# Editing a nanobody against a Bacillaceae sigma factor

The target was a sigma-70 family RNA polymerase sigma factor from Bacillaceae, possibly a single domain of it.

Target sequence: MTNVRETILEWFYLYSNDVYNFLVYYTCTTDVEDLVQEVFIKAGRGLHSYKNQSSPKTWLFTIARNTAIDKARKKETKISKNSTTFDERFWEQQT

Starting nanobody, numbered sequentially rather than by an antibody scheme: QVQLQESGGGLVQAGGSLRLSCAASGSTSNIFLEGWYRQAPGKEREFVAAIIMGEYPKYADSVKGRFTISRDNAKNTVYLQMNSLKPEDTAVYYCAVRLSYRSDYRYWGQGTQVTVSS

No experiments stand behind these structures or binding outcomes; all are predictions.

## 1. Y56I

Computed against the parent (the best design so far, here the starting nanobody), Y56I in CDR2 was negative for binding. The tyrosine had rested against the target's helical residues R5, I8 and L9 and hydrogen-bonded to the backbone of target F40. Isoleucine has neither the ring nor the hydroxyl, but the mutant could not be placed reliably on the target, so the cause remained uncertain. The parent was kept.

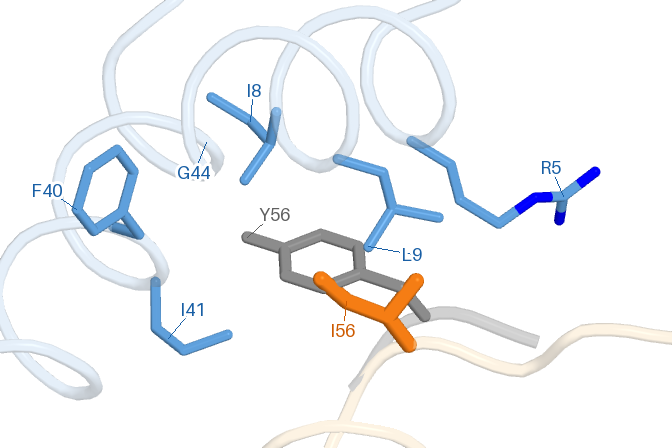
Binder Y56I near target R5, I8, L9 and F40, with the old side chain gray, the new one orange and target residues blue. Dashes in these pictures mark polar contacts in a single prediction; the text follows the consensus of the predictions, so the two can differ.

## 2. Y101F

Predicted affinity improved with Y101F in CDR3. The tyrosine had lain against target F12, E33 and V36. Phenylalanine kept those neighbours, reached target Q37 and made a backbone hydrogen bond to E33. Removing the hydroxyl may have let the ring settle better on this partly nonpolar helical surface. The gain came even though binder M53 lost contact with target I41 and binder R102 lost its salt bridge to E33. This mutant became the parent.

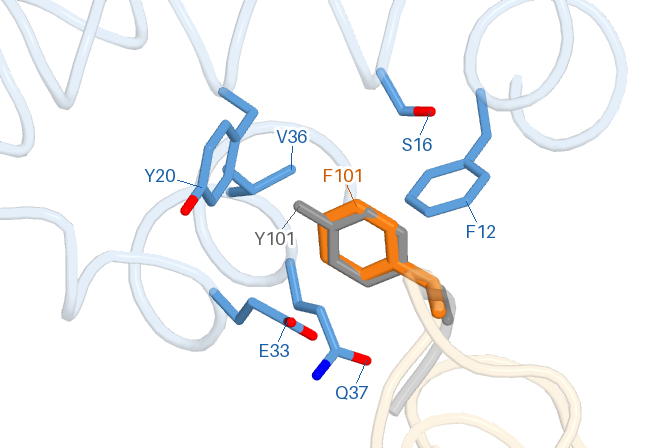
Binder Y101F with target F12, E33, V36 and Q37.

## 3. Y56M and R102V

Y56M in CDR2 with R102V in CDR3 sent predicted binding far below the parent's. Binder Y56 had still held its contacts with target R5, I8, L9 and F40, while binder R102 had hydrogen-bonded to target N17 and leaned on Y20 and E33. Valine is short and has no side-chain hydrogen-bond donor, a plausible cost. However, no trustworthy complex emerged, and the two edits' effects could not be separated. Both were dropped.

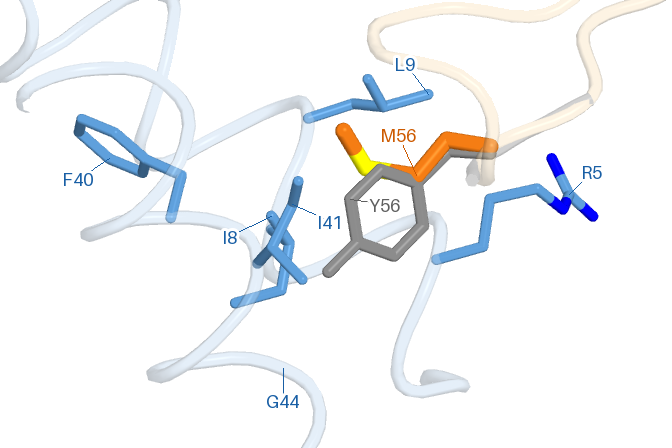
Binder Y56M, laid onto the parent's pose, with target R5, I8, L9 and F40.

## 4. Y56I

With Y56I included, this time alongside F101, the binder was expected to outbind the parent. Isoleucine gave up the tyrosine's contact with target I8 and its hydrogen bond to F40, kept R5 and L9, and added I41. Binder M53 also regained target I41, suggesting a snugger hydrophobic cluster.

The same edit had been unfavorable in the first mutant, which differed only at binder position 101. An edit's predicted effect could therefore depend on a residue in another loop. Y56I was carried forward.

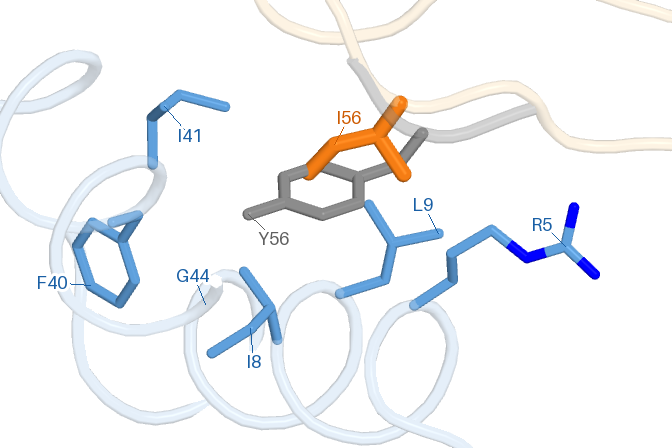
Binder Y56I with target R5, I8, L9, F40 and I41.

## 5. R102F

Modelled binding deteriorated sharply after R102F in CDR3. The arginine had hydrogen-bonded to target N17 while lying along target Y20 and E33, and the mutant had no dependable binding geometry. A rigid, nonpolar ring probably made a poor substitute for a flexible, positively charged donor beside an amide and a carboxylate. R102 stayed.

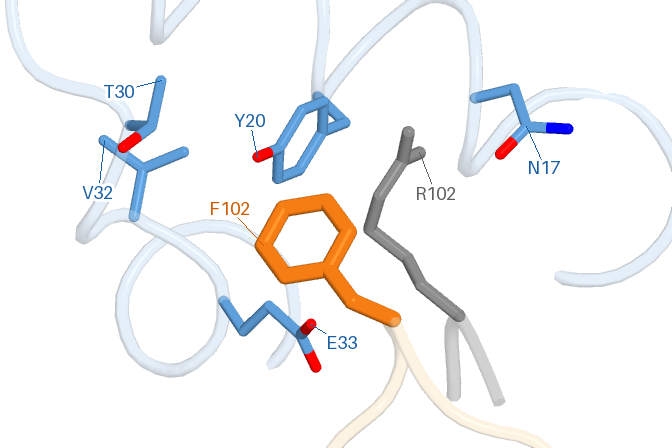
Binder R102F, laid onto the parent's pose, with target N17, Y20 and E33.

## 6. N30A

Computed against the parent, N30A in CDR1 was about flat for binding. The asparagine had hydrogen-bonded to target D34 in the starting design, but by now only grazed it, as did alanine. There was apparently little left to lose. Binder P57 recovered a backbone hydrogen bond to target R5 without evident benefit, and the edit was not kept.

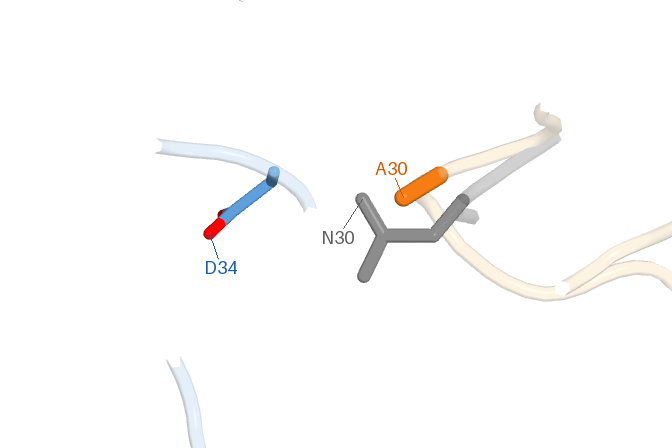
Binder N30A beside target D34, with the parent laid onto the mutant's pose.

## 7. F32L and P57S

Predicted affinity was severely compromised by F32L in CDR1 together with P57S in CDR2. Binder F32 had sat against target F12, whereas P57 had only brushed target R5. The mutant's position on the target was unresolved. Leucine may have spoiled an aromatic fit, or serine may have loosened a loop that proline had restrained. Neither edit was retained.

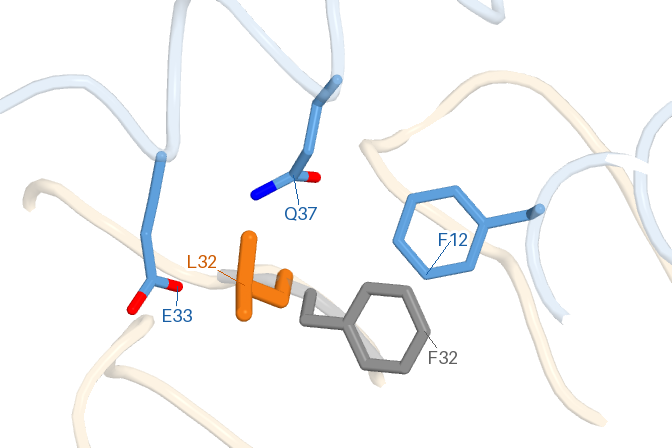
Binder F32L, laid onto the parent's pose, with target F12, E33 and Q37.

## 8. L33E and Y105R

L33E in CDR1 and Y105R in CDR3 moved predicted binding up from the parent's. Neither position made lasting contact with the target before or after. Elsewhere, binder P57 came to rest against target F86, in a loop, and E88, in a helix, while binder Y59 gained a hydrogen bond to E88.

The new charged residues may have acted indirectly, perhaps by shifting the binder's loops, but the contacts did not show how or which edit mattered. Both entered the new parent.

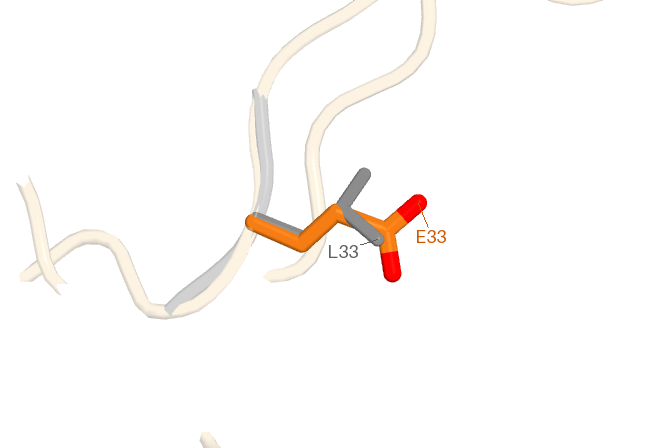
Binder L33E, with the parent laid onto the mutant's pose and no target residue close enough to draw.

## 9. G54Q

With G54Q in CDR2, the binder was expected to track the parent closely. Glycine and glutamine both merely skimmed target F86, which suggested room for a side chain but little for it to grip. Neighbouring binder E55 gained a backbone hydrogen bond to target W91, to no clear advantage. The parent was unchanged.

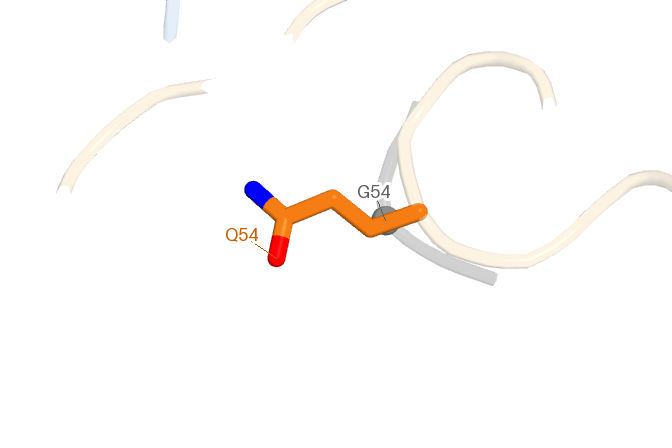
Binder G54Q, with no target residue near enough to be shown.

## 10. R98K and R106M

Predicted binding remained comparable after R98K and R106M in CDR3. One edit preserved a positive charge and the other removed one, at positions that did not steadily engage the target in either design. That separation probably explained the tolerance, although binder F32 did regain contact with target Q37. The pair was not carried forward.

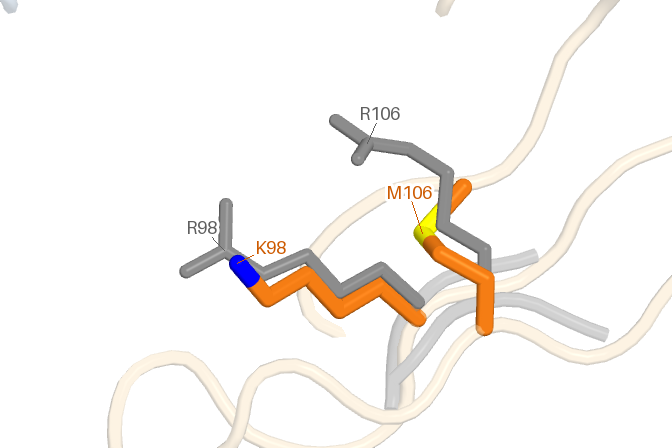
Binder R98K and R106M, with no target residue close enough to draw.

## 11. S100R

Computed against the parent, S100R in CDR3 was strongly negative for binding. Serine had hydrogen-bonded to target E33, and the mutant yielded no credible bound arrangement. Arginine might seem a natural partner for glutamate, but a salt bridge needs suitable spacing as well as opposite charges. The long side chain probably did not fit where a small hydroxyl had sat close to the helix. S100 stayed.

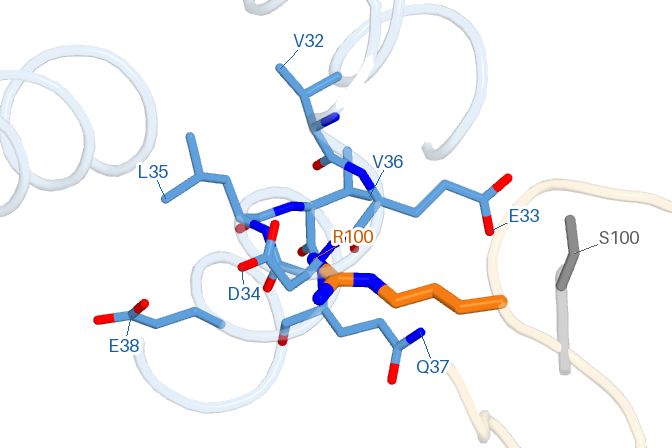
Binder S100R, laid onto the parent's pose, with target E33, D34, V36 and Q37.

## 12. D104S

Predicted affinity was essentially unaltered by D104S in CDR3. Neither aspartate nor serine held a persistent contact with the target, so this negative charge appeared dispensable despite lying in a binding loop. The parent was kept.

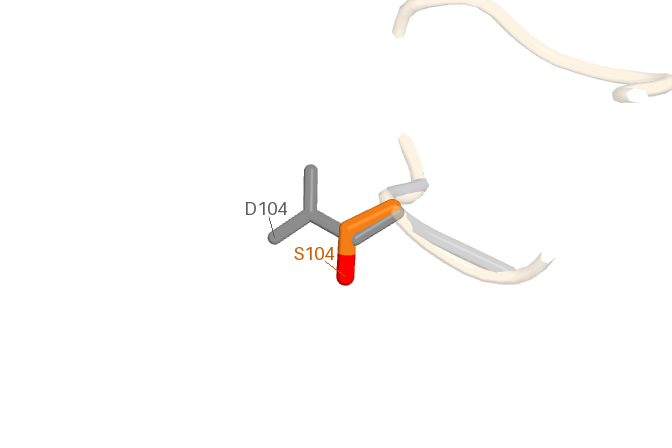
Binder D104S, with no target residue near enough to be shown.

## 13. M53A and Y59V

M53A and Y59V in CDR2 brought predicted binding far down from the parent's. The methionine had nestled among target F12, Q37, F40 and I41, and the tyrosine had lain against target E88 and hydrogen-bonded to it. Alanine would probably leave a gap in a largely hydrophobic patch, and valine lacks the tyrosine's reach and hydroxyl. The mutant could not be positioned reliably, and either edit or both could have been responsible. Both were discarded.

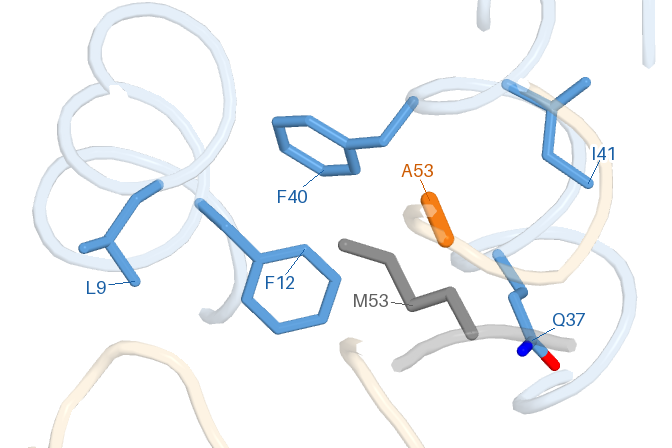
Binder M53A with target L9, F12, Q37, F40 and I41.

## 14. F101L

With F101L in CDR3, the binder was expected to underperform the parent by a wide margin. Phenylalanine had fitted against target F12, E33, V36 and Q37, with a backbone hydrogen bond to E33, whereas leucine gave no convincing complex. Since tyrosine had also occupied this site, the position seemed to need a broad, flat ring in addition to hydrophobicity. F101 stayed.

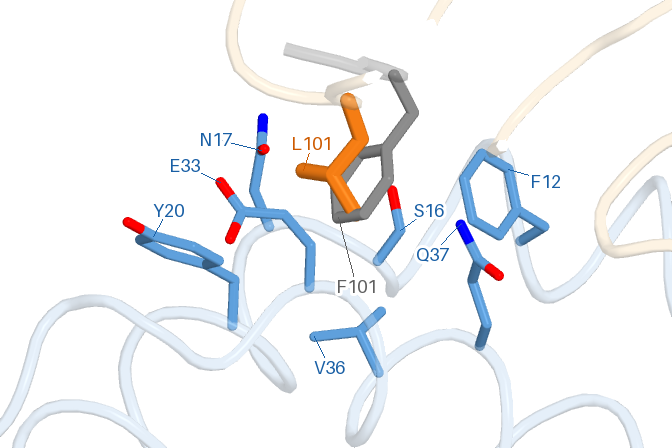
Binder F101L with target F12, E33, V36 and Q37.

## 15. F32W

Modelled binding deteriorated greatly after F32W in CDR1. The phenylalanine had pressed against target F12, and the mutant's placement was too uncertain to assign new contacts. Tryptophan kept the aromatic character but may have been too bulky. A narrow size preference would also fit the earlier F32L mutant, although P57S clouded that comparison. The edit was dropped.

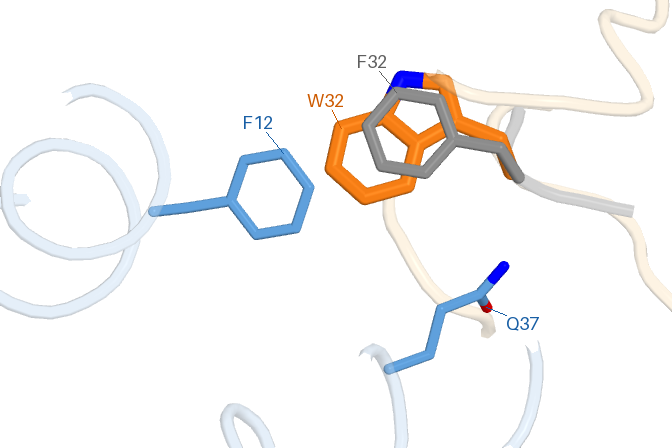
Binder F32W with target F12 and Q37.

## 16. D104S and R106M

Computed against the parent, D104S with R106M in CDR3 was roughly neutral for binding. The pair removed a negative and a positive charge, and neither position consistently touched the target before or after. This agreed with the earlier mutants containing these edits, and the parent was kept.

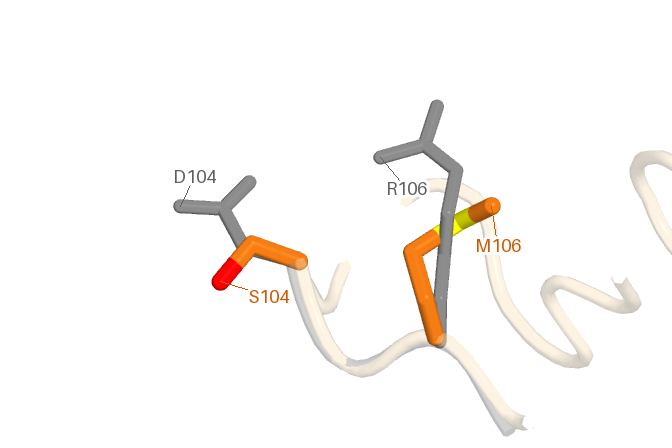
Binder D104S and R106M, with no target residue close enough to draw.

## The final design and what the predictions favor

The best design was mutant 8, carrying L33E, Y56I, Y101F and Y105R. It was predicted to bind far better than the starting nanobody, and its interface was modelled with confidence.

Final sequence: QVQLQESGGGLVQAGGSLRLSCAASGSTSNIFEEGWYRQAPGKEREFVAAIIMGEIPKYADSVKGRFTISRDNAKNTVYLQMNSLKPEDTAVYYCAVRLSFRSDRRYWGQGTQVTVSS

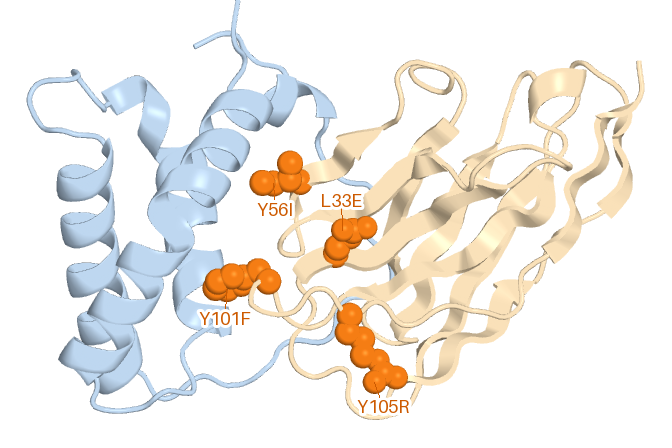
The whole final complex, with the target pale blue, the binder pale orange and the side chains that differ from the start as orange spheres.

The predictions favor closely fitted hydrophobic side chains around target F12: phenylalanine at binder positions 32 and 101, and probably a long methionine at 53, which was only changed as part of a pair. They also favor isoleucine at binder 56 against target I41, a preference that appeared only with F101 present.

Beside this patch, they favor polar groups of suitable reach, with small binder S100 hydrogen-bonding to target E33 and long binder R102 to target N17. Binder E55 formed a salt bridge with target R45, though no edit tested its value.

The final model also extended over the target's C-terminal stretch. Binder I51 and P57 met target F86, binder E55, I56 and P57 met target W91, and binder Y59 hydrogen-bonded to target E88. In the binder's framework, R71 shared a backbone hydrogen bond with target T84, and N73 lay against target K81. These contacts seem worth preserving, although their individual contributions were not isolated.

The edits tried at binder positions 30, 54, 98, 104 and 106 made little predicted difference, while E33 and R105 on the binder were favored as a pair despite lacking steady target contacts. Above all, the predictions favor avoiding tryptophan at binder 32, arginine at 100, leucine at 101 and phenylalanine at 102.